# Edits to a minibinder against nitrite reductase

The target is nitrite reductase from Cytophagales, possibly a single domain of it.

Target sequence: MSKKYTLGANREGAINLLPDGIIKLVQVGSTKVCLVRMAEAVYAFQHLCPHQAASLYEGKVNGMGQVICPLHHYRFDMKTGDVMSGTCPDLKTFPAKLTEEGIVIYI

Starting binder: SRIERKIKRIGELYDYVEGKGKMEYVAKGDSARLAVNSSKGHYGFLAQAETPEEFEEALDEVIAELERKKREKEAAQ

The structures and binding effects described here, however plausible, are computed rather than measured.

## Glu24Ile/Arg33Tyr/Gly41Asp

Variant Glu24Ile/Arg33Tyr/Gly41Asp behaves in prediction as a severely compromised binder. In the starting design, binder Glu24 hydrogen-bonds to the backbone of target Ala9, Arg33 to those of target Thr6, Gly8 and Glu101, and Gly41 uses its own backbone to bond target Lys24. The mutant has no reliable placement, perhaps because neither isoleucine nor tyrosine can reproduce those side-chain bonds.

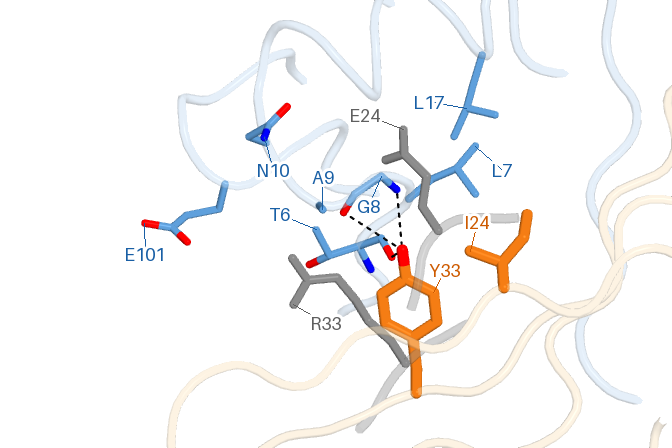
Arg33Tyr and Glu24Ile near target Thr6, Gly8, Ala9 and Glu101, with old side chains gray, new ones orange and target residues blue. These views use one predicted model apiece and draw its polar contacts as dashes; a bond that most other predictions lack is treated as absent in the text.

## Arg33Asn/Tyr43His

Mutant Arg33Asn/Tyr43His is classed as strongly affinity-reducing in the model. No dependable complex emerges. Asparagine probably lacks arginine's reach, while histidine offers less surface than binder Tyr43, which lies against target Leu25 and Tyr57 and hydrogen-bonds to the latter.

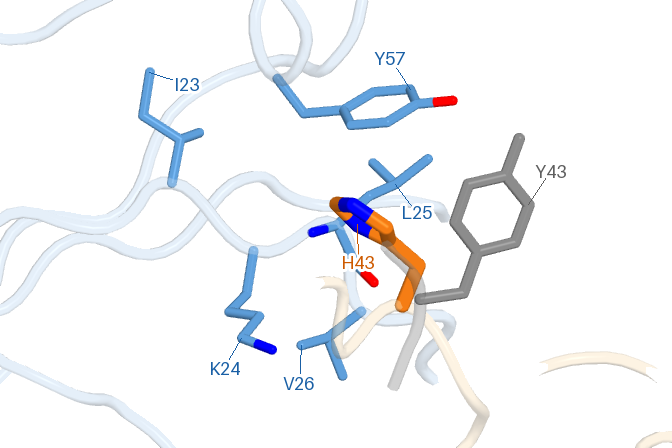
Tyr43His laid onto the earlier pose, near target Leu25 and Tyr57.

## Glu24His/Phe45His

At first pass, Glu24His/Phe45His seems to hurt predicted binding badly. Binder Glu24 rests on target Ala9 and Gly13, and Phe45 on target Gln27. A more polar ring may cover that glutamine poorly, but the mutant's position is too uncertain to tell.

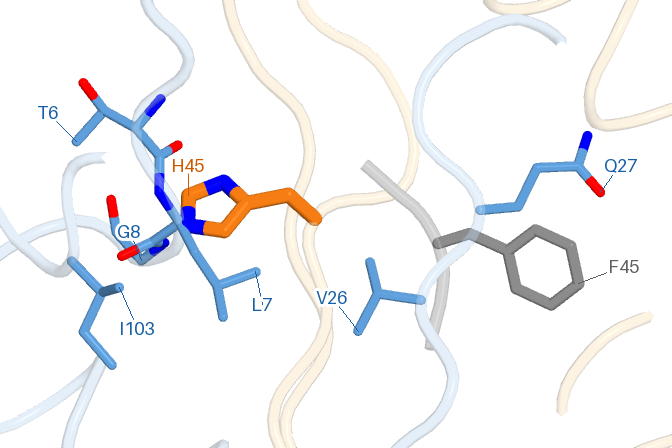
Phe45His laid onto the earlier pose, near target Val26 and Gln27.

## Tyr43His/Phe45Trp

Variant Tyr43His/Phe45Trp is modelled as a much poorer binder. It shrinks the ring facing target Leu25 and Tyr57 and enlarges the one facing target Gln27. Either could disturb the binder's third strand, which pairs with the target backbone, and no credible arrangement results.

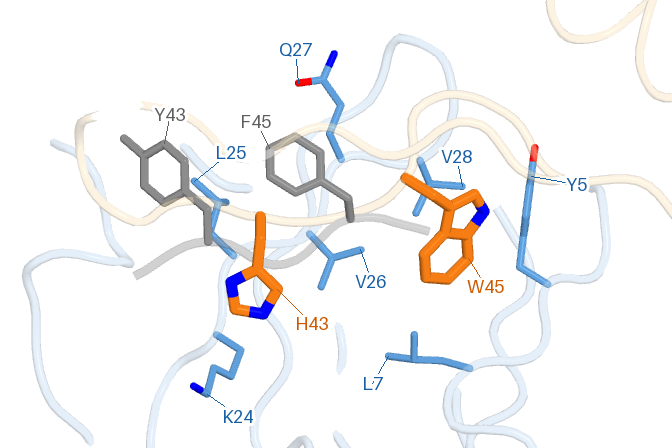
Tyr43His and Phe45Trp near target Leu25, Val26 and Gln27.

## Asn37Trp/His42Pro

Mutant Asn37Trp/His42Pro is predicted to be affinity-enhancing, and becomes the current lead. Binder Trp37 gives up asparagine's hydrogen bond to the backbone of target Leu17, but extends its packing from target Leu17 and Lys24 to Leu7 and Val26. A broad indole plausibly suits this nonpolar patch. Binder Pro42 keeps the backbone bond to target Leu25 and the contact with Tyr57, and may stiffen its loop.

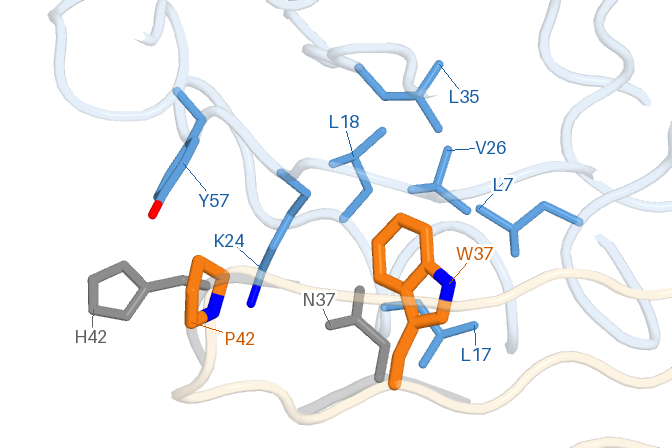
Asn37Trp and His42Pro near target Leu7, Leu17, Lys24, Val26 and Tyr57.

## Met23Leu/Ser39Lys/Gly44Ile

Met23Leu/Ser39Lys/Gly44Ile appears to help computed binding greatly, and all three edits join the current lead. Binder position 23 still makes no lasting contact, and Lys39 keeps serine's backbone bond to target Lys24. Binder Ile44 lies against target Gln27, and its branched side chain may stabilize the strand better than glycine.

The pose also shifts. Backbone pairing with target Leu25 and Gln27 passes from binder position 44 to Tyr43, which now covers target Leu7 and Leu17, while binder Trp37 leaves target Leu7 and Val26. No single edit can claim the gain.

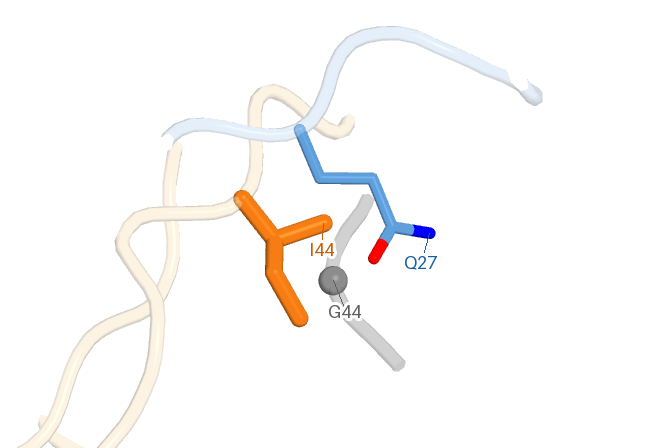
Gly44Ile beside target Gln27, with the old binder laid onto the new pose.

## Glu24Met/Tyr43Phe/Gln48Ala

Variant Glu24Met/Tyr43Phe/Gln48Ala is predicted to bind far worse than the current lead, with no trustworthy pose. Each edit removes a polar group: binder Glu24 and Tyr43 hydrogen-bond to the backbone of target Gly8, and Gln48 to that of target Lys4. Their combined loss is a likely cause.

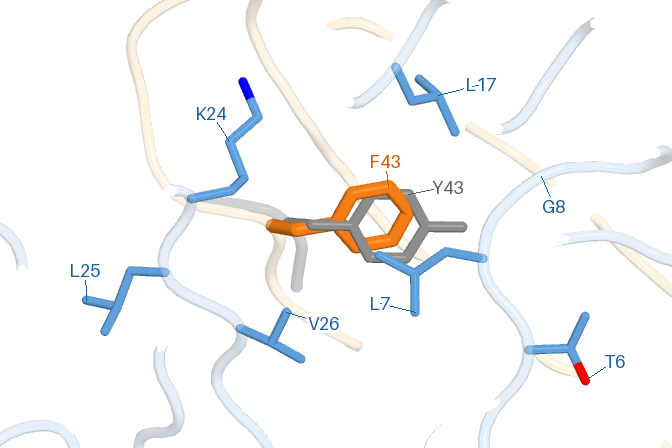
Tyr43Phe near target Leu7, Gly8 and Leu17.

## Glu24Arg/Lys28Glu/Gly41Asn

Mutant Glu24Arg/Lys28Glu/Gly41Asn ranks as sharply affinity-reducing in prediction. The model cannot place it convincingly. Charge is reversed at binder position 24, beside target Gly8, and at position 28, which only grazes target Glu101 but might now repel it. Asparagine also adds bulk to the loop that binds target Lys24.

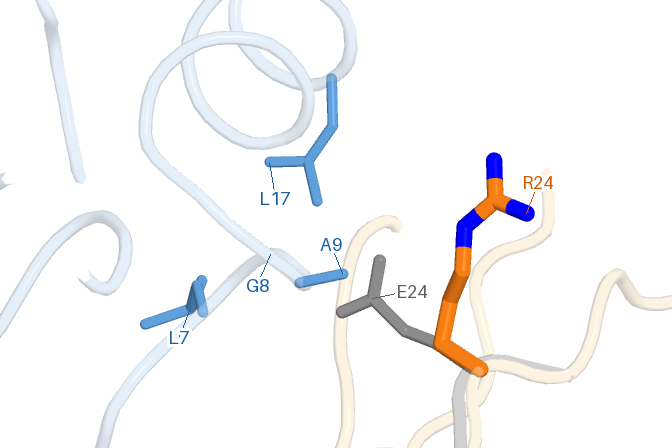
Glu24Arg laid onto the earlier pose, near target Gly8 and Ala9.

## Glu24His/Tyr43Trp

Glu24His/Tyr43Trp seems to hurt predicted binding. Binder His24 touches target Leu17 instead of Gly8. Binder Trp43 preserves the strand pairing and the packing against target Leu7 and Leu17, but neither new residue hydrogen-bonds to target Gly8, which may explain the decline.

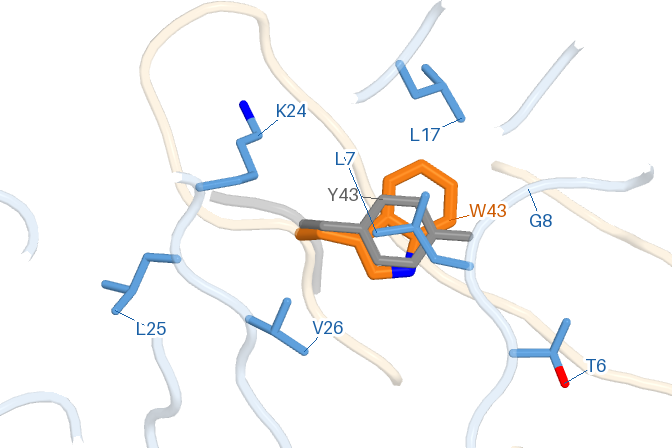
Tyr43Trp near target Leu7, Gly8 and Leu17.

## Glu24Asp/Lys39Arg/Phe45Val

Variant Glu24Asp/Lys39Arg/Phe45Val is computed to be a badly weakened binder. Binder Asp24 and Arg39 retain their predecessors' contacts. Binder Phe45, however, spans target Tyr5, Thr6, Leu7, Val26 and Val28 in the current lead, and valine reaches only Val28. Binder Arg33 and Tyr43 also lose their bonds to target Gly8, so poorer filling may loosen the neighboring contacts.

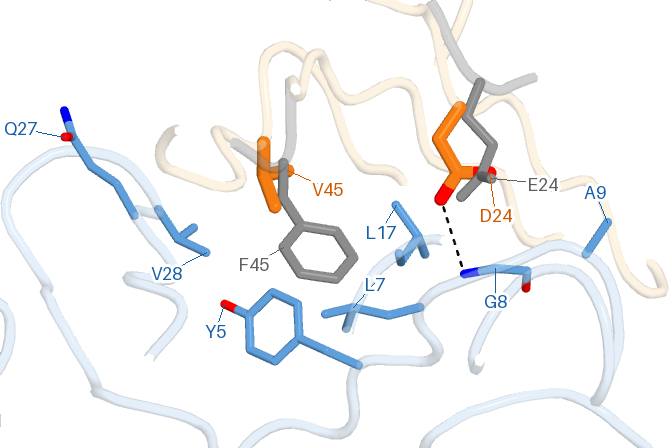
Phe45Val and Glu24Asp near target Tyr5, Leu7, Gly8 and Val28.

## Glu24Asp/Tyr43Trp

Mutant Glu24Asp/Tyr43Trp falls in the strongly affinity-reducing class in prediction. The shorter binder Asp24 scarcely reaches target Gly8 here, and Trp43 gains target Val26 but loses the Gly8 bond. Binder Ser38 and Gly41 also release target Lys24. With Trp43 common to both, aspartate fares worse than the earlier histidine at position 24.

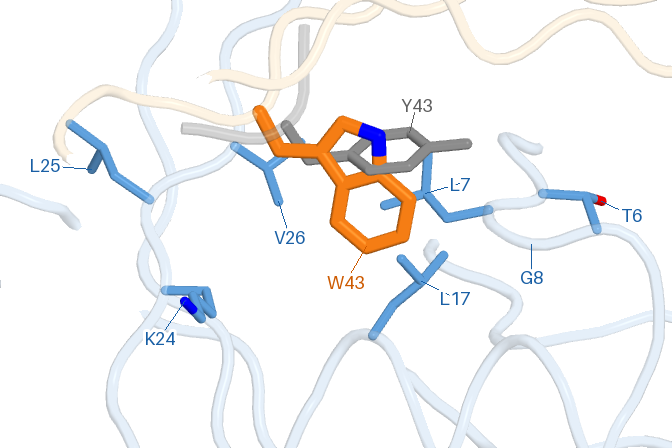
Tyr43Trp near target Gly8, Leu17, Lys24 and Val26.

## Trp37Ser/Gly41Trp

Trp37Ser/Gly41Trp looks harmful to modelled binding. Binder Ser37 hardly meets target Leu17, which tryptophan covered, and Trp41 loses glycine's backbone bond to target Lys24. Binder Glu24 gains a bond to target Ala9, but Lys40 loses one to target Tyr57. The loop may have little room for an indole.

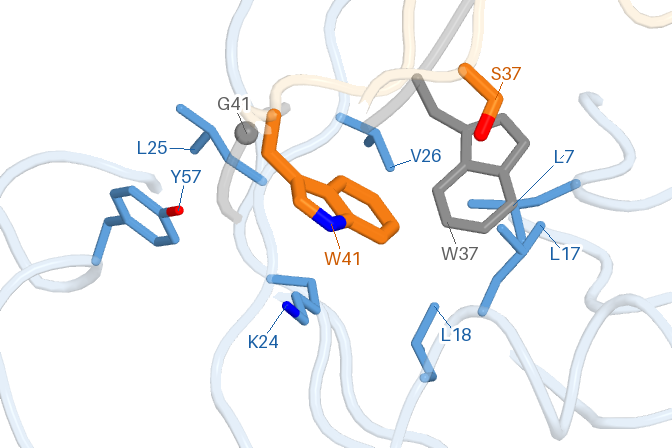
Gly41Trp and Trp37Ser near target Leu17, Lys24 and Tyr57.

## Tyr43Ile/Pro52Glu

Variant Tyr43Ile/Pro52Glu behaves in the model as a heavily compromised binder. Binder Ile43 keeps the strand pairing and target Leu7, but loses target Leu17 and the bond to Gly8, suggesting it is too short for this pose. Position 52, in the binder's second helix, stays off the interface, though an effect on the fold is possible.

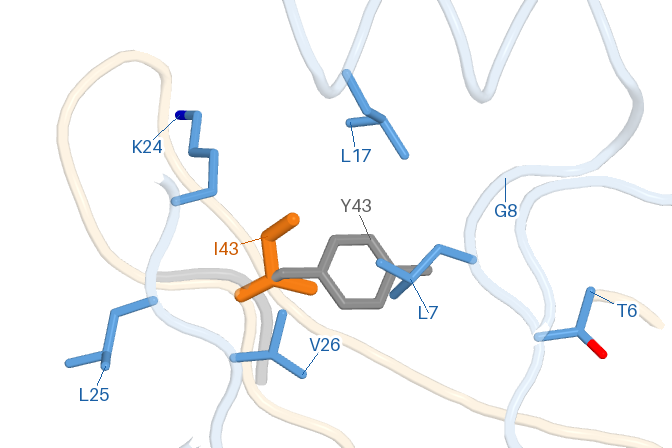
Tyr43Ile near target Leu7, Gly8 and Leu17.

## Gly41Ser/Val62Ile

Mutant Gly41Ser/Val62Ile is classed as affinity-enhancing in prediction, and becomes the current lead. Binder Ser41 keeps the backbone bond to target Lys24, and helical position 62 remains without steady target contact, so the edited residues' contacts do not explain the gain.

The pose shifts again. Binder Tyr43 returns to target Leu25 and Tyr57, while Ile44 resumes the strand pairing and covers target Leu7, Leu17, Lys24 and Val26. Binder Trp37 gains target Asn16, and Glu24 trades its bond to target Gly8 for packing against Ala9.

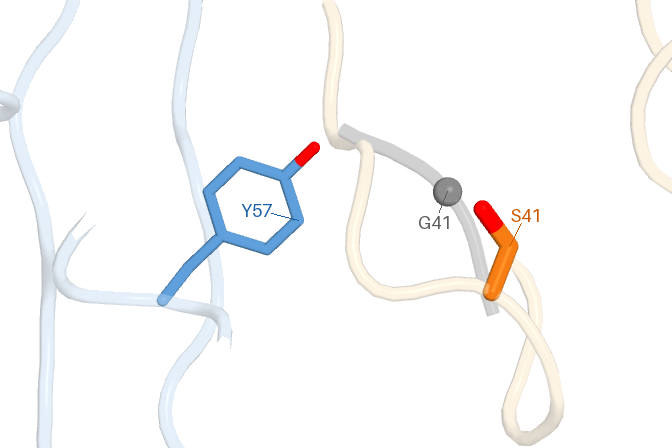
Gly41Ser near target Tyr57.

## Glu24Leu/Tyr43His

Glu24Leu/Tyr43His seems very damaging to predicted binding. Binder Leu24 keeps target Gly8 but loses Ala9, and His43 keeps target Leu25 but loses Tyr57 entirely. Binder Val26, Trp37 and Glu65 also part from target Ala9, Asn16 and Gln27, respectively, suggesting a broadly loosened interface.

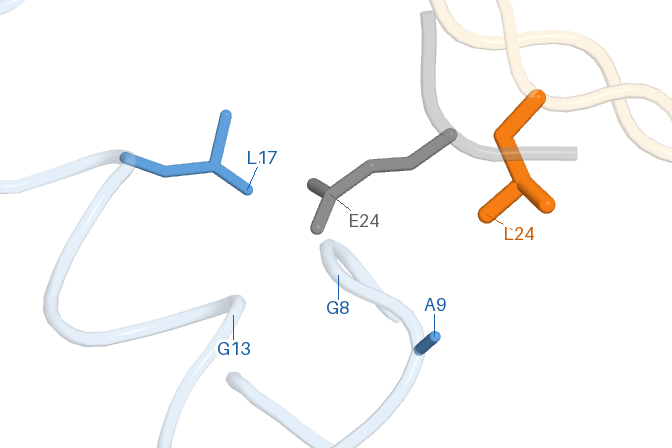
Glu24Leu near target Gly8 and Ala9.

## Tyr43Leu/Glu61Pro

Variant Tyr43Leu/Glu61Pro is predicted to bind about as well as the current lead, and is not carried forward. Binder Leu43 still lies against target Leu25 and Tyr57 without tyrosine's hydrogen bond, and helical Pro61 makes closer contact with target Gly29. Nonpolar coverage may suffice at position 43 in this pose, unless the proline offsets a loss.

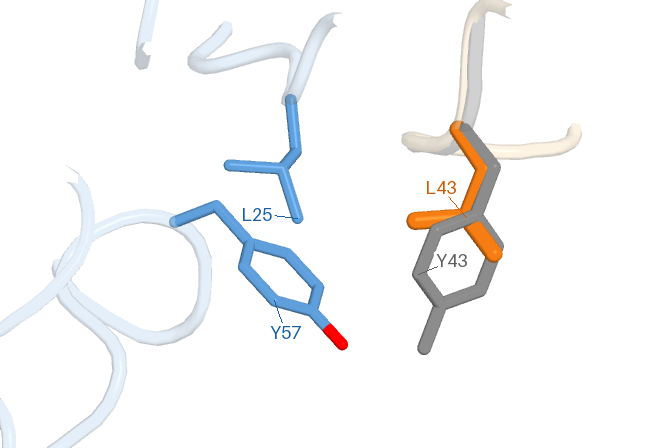
Tyr43Leu against target Leu25 and Tyr57.

## What the target asks of a binder

The best design carries Met23Leu/Asn37Trp/Ser39Lys/Gly41Ser/His42Pro/Gly44Ile/Val62Ile. It is predicted to bind far better than the start, with a confidently modelled interface.

Final binder: SRIERKIKRIGELYDYVEGKGKLEYVAKGDSARLAVWSKKSPYIFLAQAETPEEFEEALDEIIAELERKKREKEAAQ

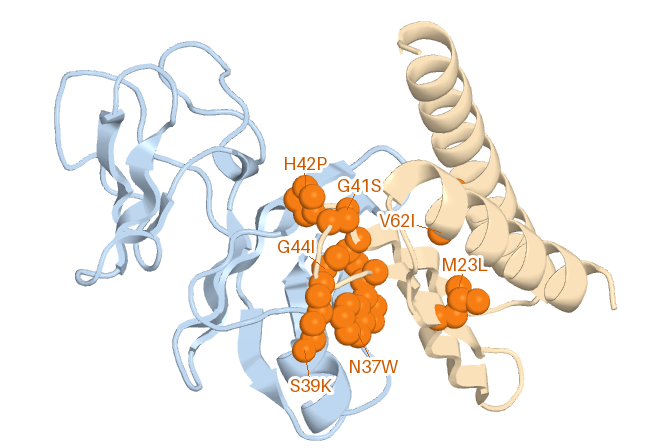
The final complex, with the target pale blue, the binder pale orange and side chains that differ from the start as orange spheres.

The predictions favor a binder strand whose backbone pairs with target Leu25 and Gln27, with nonpolar side chains on both faces. Binder Ile44, Leu46 and neighboring Trp37 together cover target Tyr5, Leu7, Leu17 and Val26. Binder Pro42 and Tyr43 meet target Tyr57, and Phe45 meets target Gln27. Leucine appears tolerable at position 43 in the final pose.

Around this core, the favored designs keep binder Arg33 and Gln48 bonding to the target backbone, Glu24 beside target Gly8 and Ala9, and a small residue at position 41, whose backbone holds target Lys24.

The predictions disfavor replacing binder Glu24, Arg33 or Phe45, placing histidine at 43, and pairing a small residue at 37 with a bulky one at 41. Every mutant combines edits, so these preferences are inferred rather than isolated.